# Which mutations make a better nanobody against a bacterial YdhG-like protein?

The target is a bacterial YdhG-like domain-containing protein.

Target sequence: MTNRNKAVDAFMKTLEHPRKAEVERIRALILGLDKDIQERIKWNAPSFGPGQEDRVTFRLAPKGKLQLIFHRGAKAKDAAGFAFEDPSGLLQWAAKDRAVLELGEAEAVKPQVLGELVRRWMAATREG

Starting nanobody sequence: EVQLVESGGGLVQAGGSLRLSCVASGILFSRYGQAWYRQPPGNERDWVATIGRGGTSYADSVKGRFTVSRDNAKNTLYLQMNSLEPEDTATYYCWDAYSDIWGQGTLVTVSS

Backbone model:
Amino acid sequence: MTNRNKAVDAFMKTLEHPRKAEVERIRALILGLDKDIQERIKWNAPSFGPGQEDRVTFRLAPKGKLQLIFHRGAKAKDAAGFAFEDPSGLLQWAAKDRAVLELGEAEAVKPQVLGELVRRWMAATREG
Amino acid sequence: EVQLVESGGGLVQAGGSLRLSCVASGILFSRYGQAWYRQPPGNERDWVATIGRGGTSYADSVKGRFTVSRDNAKNTLYLQMNSLEPEDTATYYCWDAYSDIWGQGTLVTVSS
């Protein structure tokens, strides 16, 4: 079963990024977490979330820096009651409901740790 | 080889304090995130506190009573536990997120 998107495939085919192989590996990891996770291109990068929502989006730096942006979509939301516990301590918080994961070249994050972090974020940001 | 060793557990009266330590070898704690977990007798392992890139964070049940800190020169993670309650009785584990390695645990028993 695959939740791959042809527009993202096309984007990746033409992508010139020194860490392209790592982007593909992380893309596959995220899509494998749940068949309800969909992908699309947002903000000029692969983006993931349940259904039509965007919750985790790549930020593709030209010099081999690579980030994942943990967010709640394009529309501003009230963050007053929002809370998320990150036991891994890997997230760098830009706001109460927006964080950055820096994927350093020499400091590979274990797939199980990254996968759990993304799964928990998507669960915590699911509208219900 | 990565190894995490917890210490500082013991028997303490309700209302008392303990400081737990977790010494790491084979990695540098200062570069990543670490957490304390605890496993009460007969129960699942629960998250307690984290120190990492986003600062410190705590489970609601320990907020205001427990403080996580790190001494980078000693490569040691600490958990200061104050105002202890019998419900805090558990084996406490140190976890390093980068290596995904756990310590062997240290037992804390809080008597009423």

All structures and binding effects described here are computed predictions, not measurements.

## Candidate 1: Gln34 to Leu

The binder's Gln34, in CDR1, only grazes target Pro87 and Ser88. Hypothetically, would changing it to Leu make binding worse or better?

Result: Better, as predicted, and this candidate becomes the incumbent, the design on which further mutations are made. Leu34 merely brushes target Ser88, so direct contacts do not explain the gain. A nonpolar side chain may sit more comfortably here than an amide.

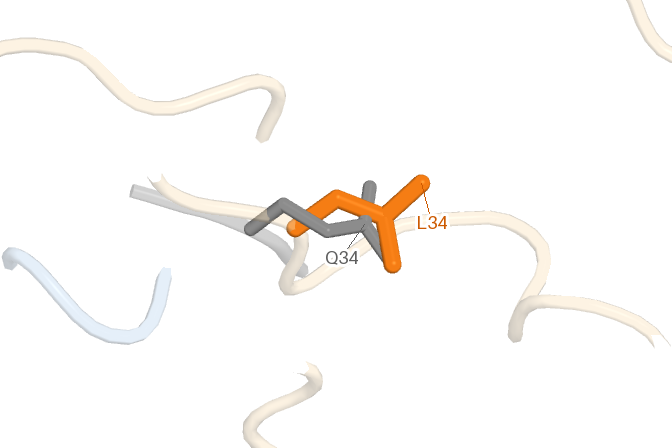
Gln34 to Leu, with the old side chain gray and the new one orange; target residues, blue in close-ups, are too distant to be drawn here. Each close-up shows one of several predicted models, with close polar atoms joined by dashes; only those that persist from model to model count as bonds in the text.

## Candidate 2: Tyr98 to Leu

In the binder's CDR3, Tyr98 rests against target Glu107, Ala108 and Val109. Is Leu here likely to make the binder stickier?

Result: Yes, it is predicted to be stickier, and Leu98 joins Leu34 in the incumbent. Leu98 contacts target Leu90, Glu107 and Val109, while binder Tyr32 gains a hydrogen bond to that same Glu107. The smaller, branched side chain probably suits the hydrophobic patch formed by target Leu90 and Val109.

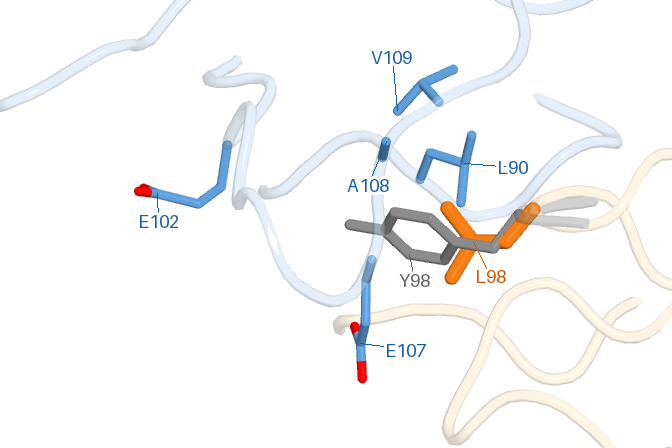
Tyr98 to Leu, shown with target Leu90, Glu102, Glu107, Ala108 and Val109.

## Candidate 3: Ser57 to Lys

Binder Ser57, in CDR2, has no lasting contact with the target. Does Lys here give the target a stronger partner than the incumbent?

Result: No, the prediction is an equivalent partner, so Ser57 stays. Lys57 finds no stable contact either, which may be why the added charge matters little. Target Glu107 loses its hydrogen bond with binder Tyr32 and its packing with binder Leu98, at no evident cost.

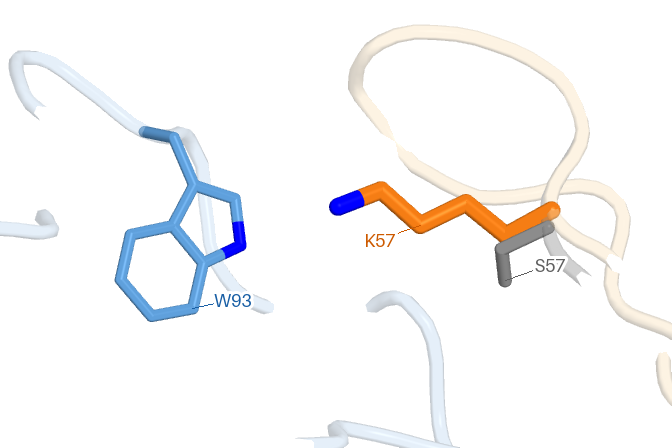
Ser57 to Lys, shown with target Trp93.

## Candidate 4: Leu28 to Ile

The binder's Leu28, in CDR1, does not consistently reach the target. Would switching it to Ile make binding worse or better?

Result: Neither, according to the prediction, and the incumbent stands. Ile28 also stays free of lasting contact, and the hydrogen bond from binder Tyr32 to target Glu107 disappears. Exchanging similar hydrophobic side chains outside the contact surface probably changes little that matters.

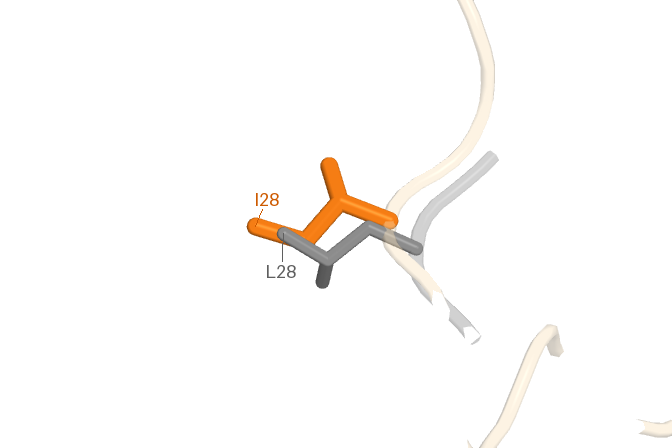
Leu28 to Ile, with no target residue near enough to show.

## Candidate 5: Ala35 to Ile

Binder Ala35, in CDR1, lightly touches target Pro87. Is the binder likely to be stickier with Ile in its place?

Result: No, it is predicted to be far less sticky, and Ala35 is kept. Ile35 presses against target Ser88, but binder Tyr37 loses contact with target Pro87, and binder Trp47 with target Glu85. Binder Tyr32 also loses its bond to target Glu107. The extra bulk may push the target's loop away from the nanobody framework.

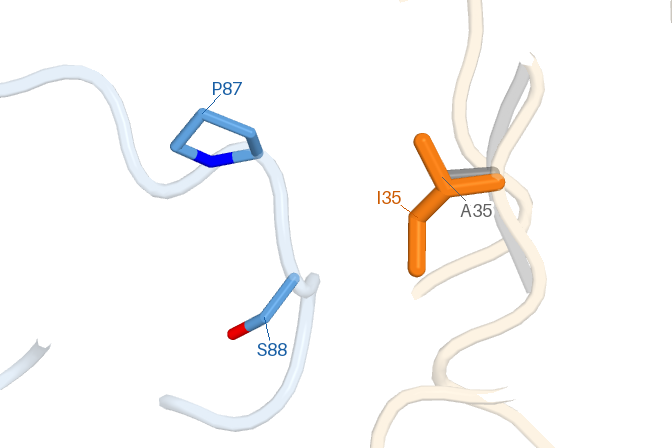
Ala35 to Ile, shown with target Pro87 and Ser88.

## Candidate 6: Ser30 to Arg

Ser30, in the binder's CDR1, makes no persistent target contact. Would Arg here offer the target a stronger partner?

Result: No, a comparable one is predicted, and the mutation is not carried forward. Arg30 forms a salt bridge with target Glu107, and binder Arg53 gains packing against target Leu91. The charge pair may only just repay the cost of shedding water and holding a flexible side chain still.

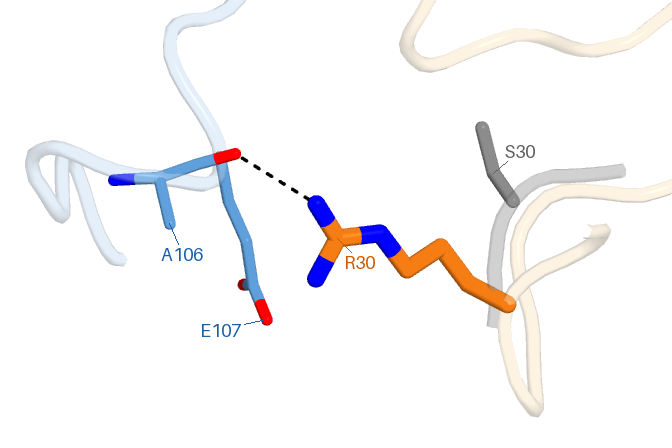
Ser30 to Arg, shown with target Ala106 and Glu107.

## Candidate 7: Ala97 to Gly

The binder's Ala97, in CDR3, sits against target Ser88. Hypothetically, would trimming it to Gly make binding worse or better?

Result: Predicted binding is worse, so Ala97 remains. Gly97 only skims target Ser88, Leu90 and Val113. Elsewhere, binder Leu28 meets target Glu107, binder Trp95 meets target Pro87, and binder Leu98 forms a backbone hydrogen bond with target Lys110. These gains apparently cannot offset the missing methyl group and a possibly looser CDR3.

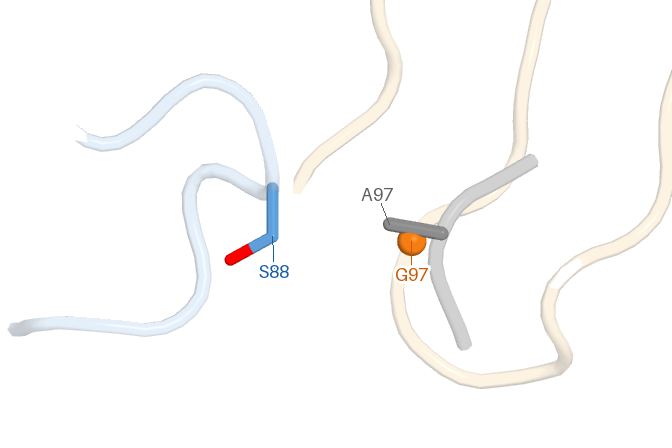
Ala97 to Gly, shown with target Ser88.

## Candidate 8: Gly52 to Val

Binder Gly52, in CDR2, just brushes target Gly89. Is Val likely to make the binder cling more tightly?

Result: No, it is expected to cling far less tightly, and Gly52 stays. Val52 lies against target Gly89, but its neighbor Arg53 loses a backbone hydrogen bond with that residue and its packing against target Gln92. The bond between binder Tyr32 and target Glu107 also goes. Glycine, having no side chain, probably lets the two backbones approach in a way Val blocks.

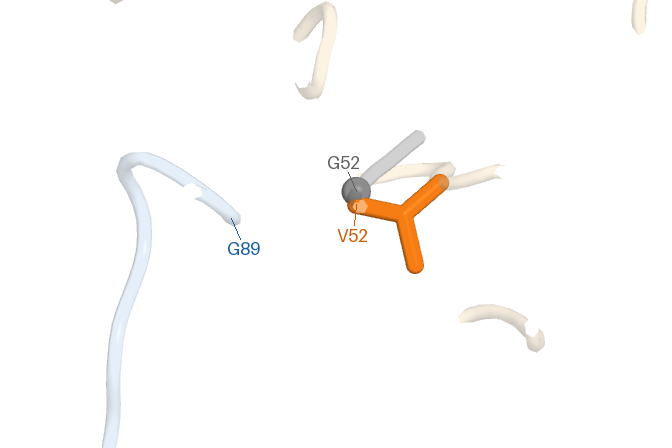
Gly52 to Val, shown with target Gly89.

## Candidate 9: Tyr32 to Pro

In the binder's CDR1, Tyr32 leans on target Leu90 and hydrogen-bonds to target Glu107. Does Pro here give the target a stronger partner than the incumbent?

Result: Yes, a stronger partner is predicted, and the incumbent now carries Pro32, Leu34 and Leu98. Pro32 keeps the Leu90 contact but cannot make the hydrogen bond. Binder Tyr37 and Leu98 lose packing against target Pro87 and Leu90, respectively. The contacts do not account for the improvement, though proline may stiffen CDR1 in a useful shape.

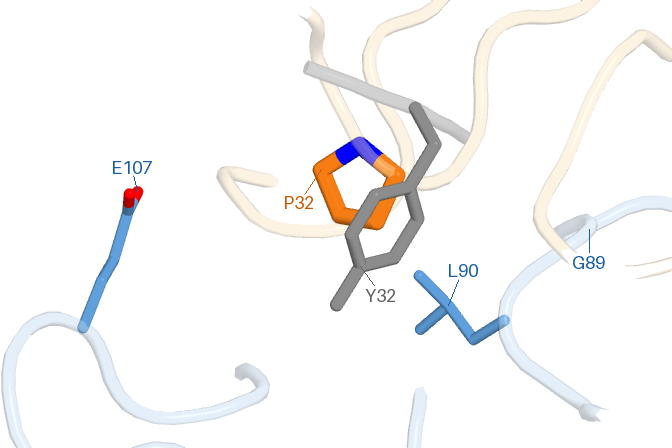
Tyr32 to Pro, shown with target Gly89, Leu90 and Glu107.

## Candidate 10: Gly54 to Tyr

The binder's Gly54, in CDR2, makes glancing contact with target Gly89, Leu91 and Trp93. Would Tyr leave the nanobody worse or better at binding?

Result: Worse, by prediction, so the incumbent keeps Gly54. Tyr54 settles against target Leu91 and Gln92, and binder Tyr37 and Trp95 gain contact with target Pro87. Target Leu90 now meets binder Leu98 instead of Ala97. Despite the added packing, the large ring may shift the binder into a less favorable fit.

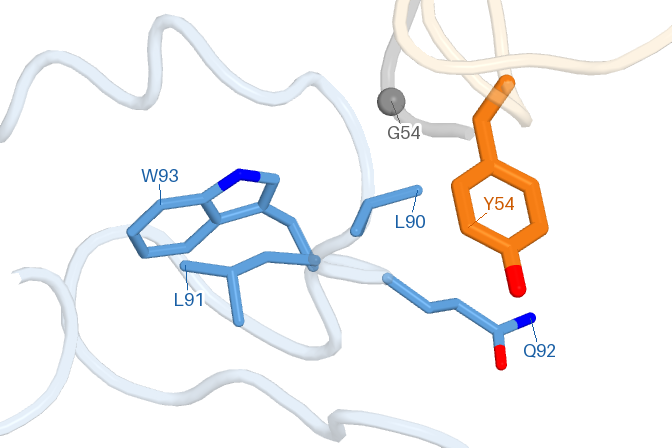
Gly54 to Tyr, shown with target Leu90, Leu91, Gln92 and Trp93.

## Candidate 11: Leu34 to Asn

Binder Leu34, in CDR1, has only a faint contact with target Ser88. Is Asn likely to make the binder stickier?

Result: No, it is modelled as less sticky, and Leu34 is retained. Asn34 touches Ser88 just as faintly. Binder Arg53 gains a hydrogen bond to target Gln92, while binder Pro32 parts from target Leu90. Since Leu outperforms both Gln and Asn, this position seems to prefer a hydrophobic side chain, perhaps to support the binding loops.

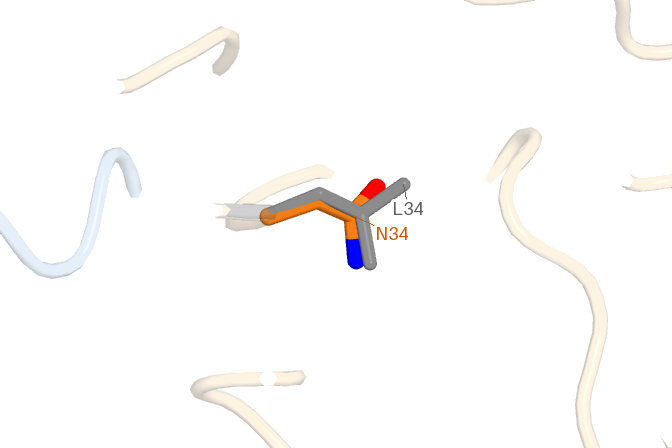
Leu34 to Asn, with no target residue close enough to appear.

## Candidate 12: Thr50 to Gly

Thr50, in the binder's CDR2, nestles against target Pro87 and hydrogen-bonds to its backbone. Would the target find a stronger partner with Gly here?

Result: No, a far weaker one is predicted, and Thr50 stays. Gly50 has no lasting target contact. Binder Arg53 picks up target Leu91, and binder Leu98 replaces Pro32 against target Leu90. Losing both the hydrogen bond and the packing at Pro87 is the likely cause.

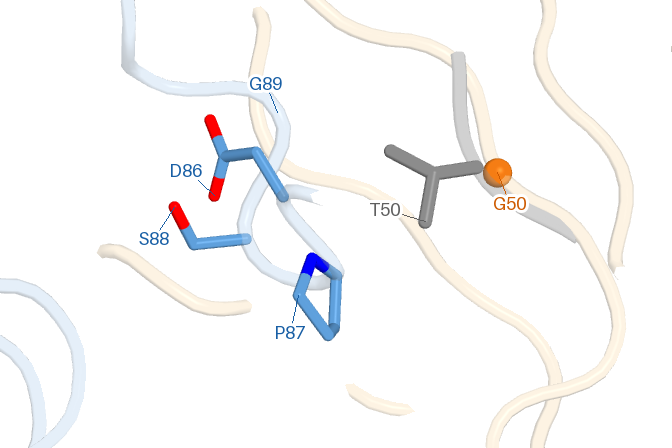
Thr50 to Gly, shown with target Asp86, Pro87, Ser88 and Gly89.

## Candidate 13: Asp100 to Tyr

The binder's Asp100, in CDR3, lies against target Lys110 and Val113. Hypothetically, would Tyr here worsen binding or improve it?

Result: It worsens predicted binding, so Asp100 is kept. Tyr100 holds both contacts and adds target Gln112. Binder Leu98 moves from target Val109 to target Leu90, which binder Pro32 no longer contacts. The ring may disturb nearby packing, and removing a negative charge near Lys110 could also hurt.

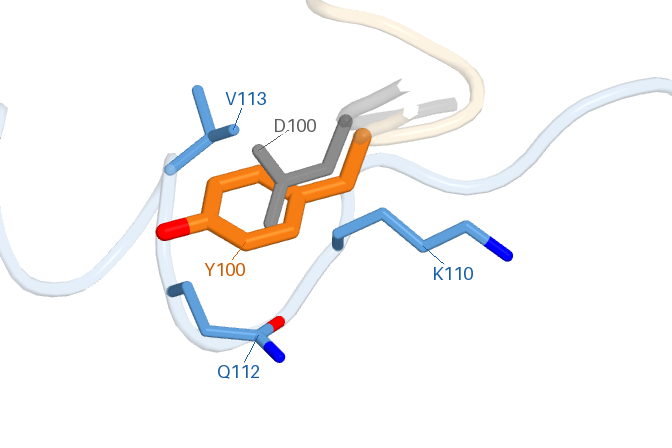
Asp100 to Tyr, shown with target Lys110, Gln112 and Val113.

## Candidate 14: Thr50 to Leu

Binder Thr50 engages target Pro87 through packing and a hydrogen bond to its backbone. Is Leu at this CDR2 position likely to make the binder stickier?

Result: No, it is predicted to be much less sticky, and the incumbent is unchanged. Leu50 contacts target Gly89 instead, and binder Trp47 also loses Pro87. Binder Arg53 gains a hydrogen bond to the backbone of target Leu90 and packing with target Leu91, while binder Leu98 again replaces Pro32 against Leu90. As both Gly and Leu fare badly, threonine's compact shape and hydroxyl probably matter.

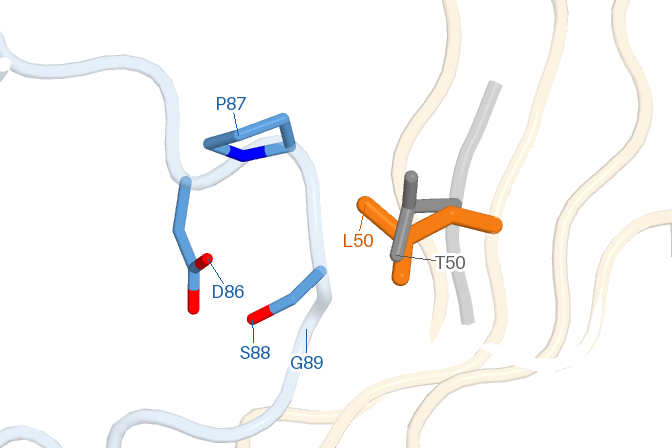
Thr50 to Leu, shown with target Asp86, Pro87, Ser88 and Gly89.

## Candidate 15: Ala97 to His

In the incumbent's CDR3, Ala97 fits against target Ser88 and Leu90. Does His here give the target a stronger partner?

Result: No, the prediction is a far weaker one, and Ala97 stays. No reliable bound arrangement emerges, so there are no new contacts to interpret. Together with the Gly result, this suggests a space that a methyl group fills and a ring overcrowds.

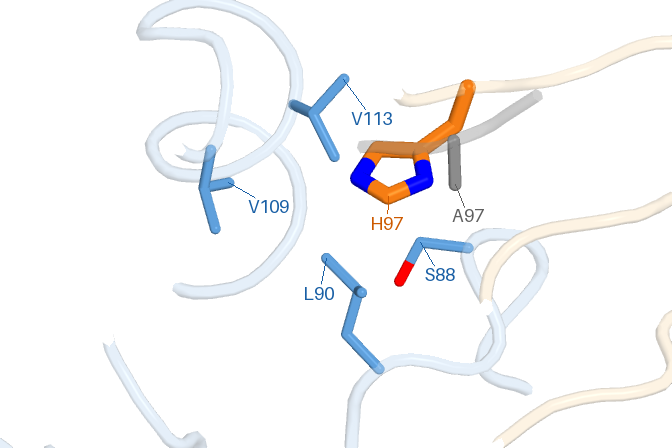
Ala97 to His, shown with target Ser88, Leu90, Val109 and Val113.

## Candidate 16: Gly54 to Ser

Binder Gly54, in CDR2, lightly touches target Gly89, Leu91 and Trp93. Would Ser make binding worse or better?

Result: Neither, as predicted binding is about the same, and Gly54 remains. Ser54 rests against target Trp93 and hydrogen-bonds to its backbone, perhaps merely replacing a bond to water. The position appears to tolerate a small side chain more readily than the bulk of Tyr.

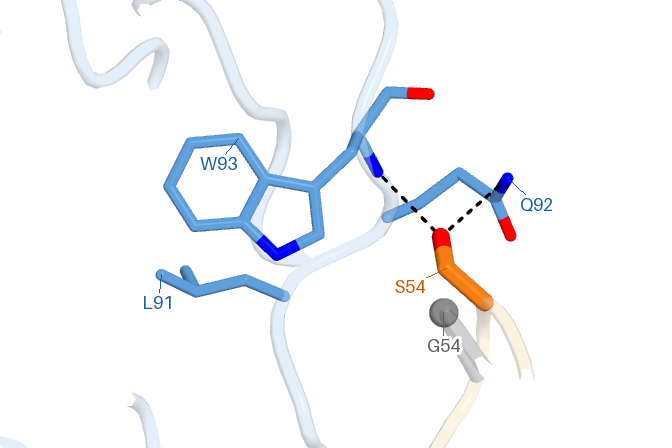
Gly54 to Ser, shown with target Leu91, Gln92 and Trp93.

## Which design comes out best?

Candidate 9 is the best overall, combining Gln34 to Leu, Tyr98 to Leu and Tyr32 to Pro. Its predicted binding is far better than that of the starting design, and its interface is modelled with confidence.

Final sequence: EVQLVESGGGLVQAGGSLRLSCVASGILFSRPGLAWYRQPPGNERDWVATIGRGGTSYADSVKGRFTVSRDNAKNTLYLQMNSLEPEDTATYYCWDALSDIWGQGTLVTVSS

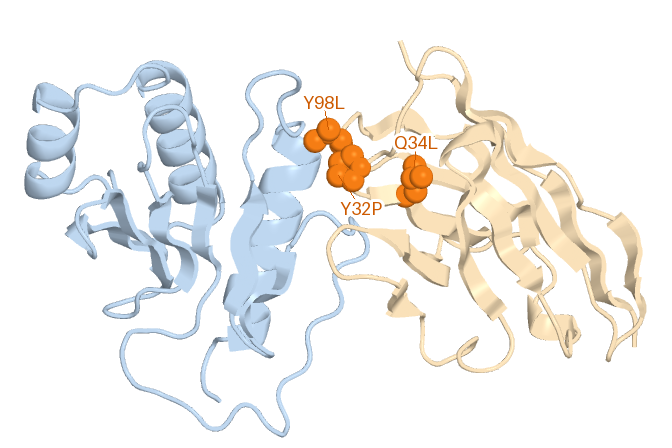
The whole final complex, with the target pale blue, the binder pale orange and the mutated side chains Pro32, Leu34 and Leu98 as orange spheres.

## What does this target want from a binder?

The predictions favor a close fit to the target loop from Glu85 to Leu91. Binder Trp47 lays its aromatic ring against target Glu85 and Pro87, while position 50 needs the small, hydrogen-bonding Thr beside Pro87. Binder Gly52 appears to leave room for the backbone of Arg53 to bond with target Gly89. Position 97 does best with the methyl group of Ala against target Ser88 and Leu90. In CDR1, the predictions favor a rigid Pro32 against target Leu90 and a hydrophobic Leu34, although the latter hardly reaches the target.

The other contact area runs from target Glu107 to Val113. The aliphatic binder Leu98 covers target Glu107 and Val109, the small, acidic binder Asp100 meets target Lys110 and Val113, and binder Trp95 spans target Ser88 and Val113. In the final model, binder Arg31 also forms a salt bridge with target Glu107, and binder Asp60 sits near the like-charged target Glu85, but no candidate tests either pairing.

The predictions argue against adding bulky side chains at binder positions 35, 52, 54, 97 and 100, placing a polar amide at 34, or stripping the side chain from 50 or 97. Extra polar contacts, such as those from Arg30 or Ser54, bring no clear predicted gain. Preserving the snug fit around target Pro87 to Leu90 appears to matter more than adding contacts.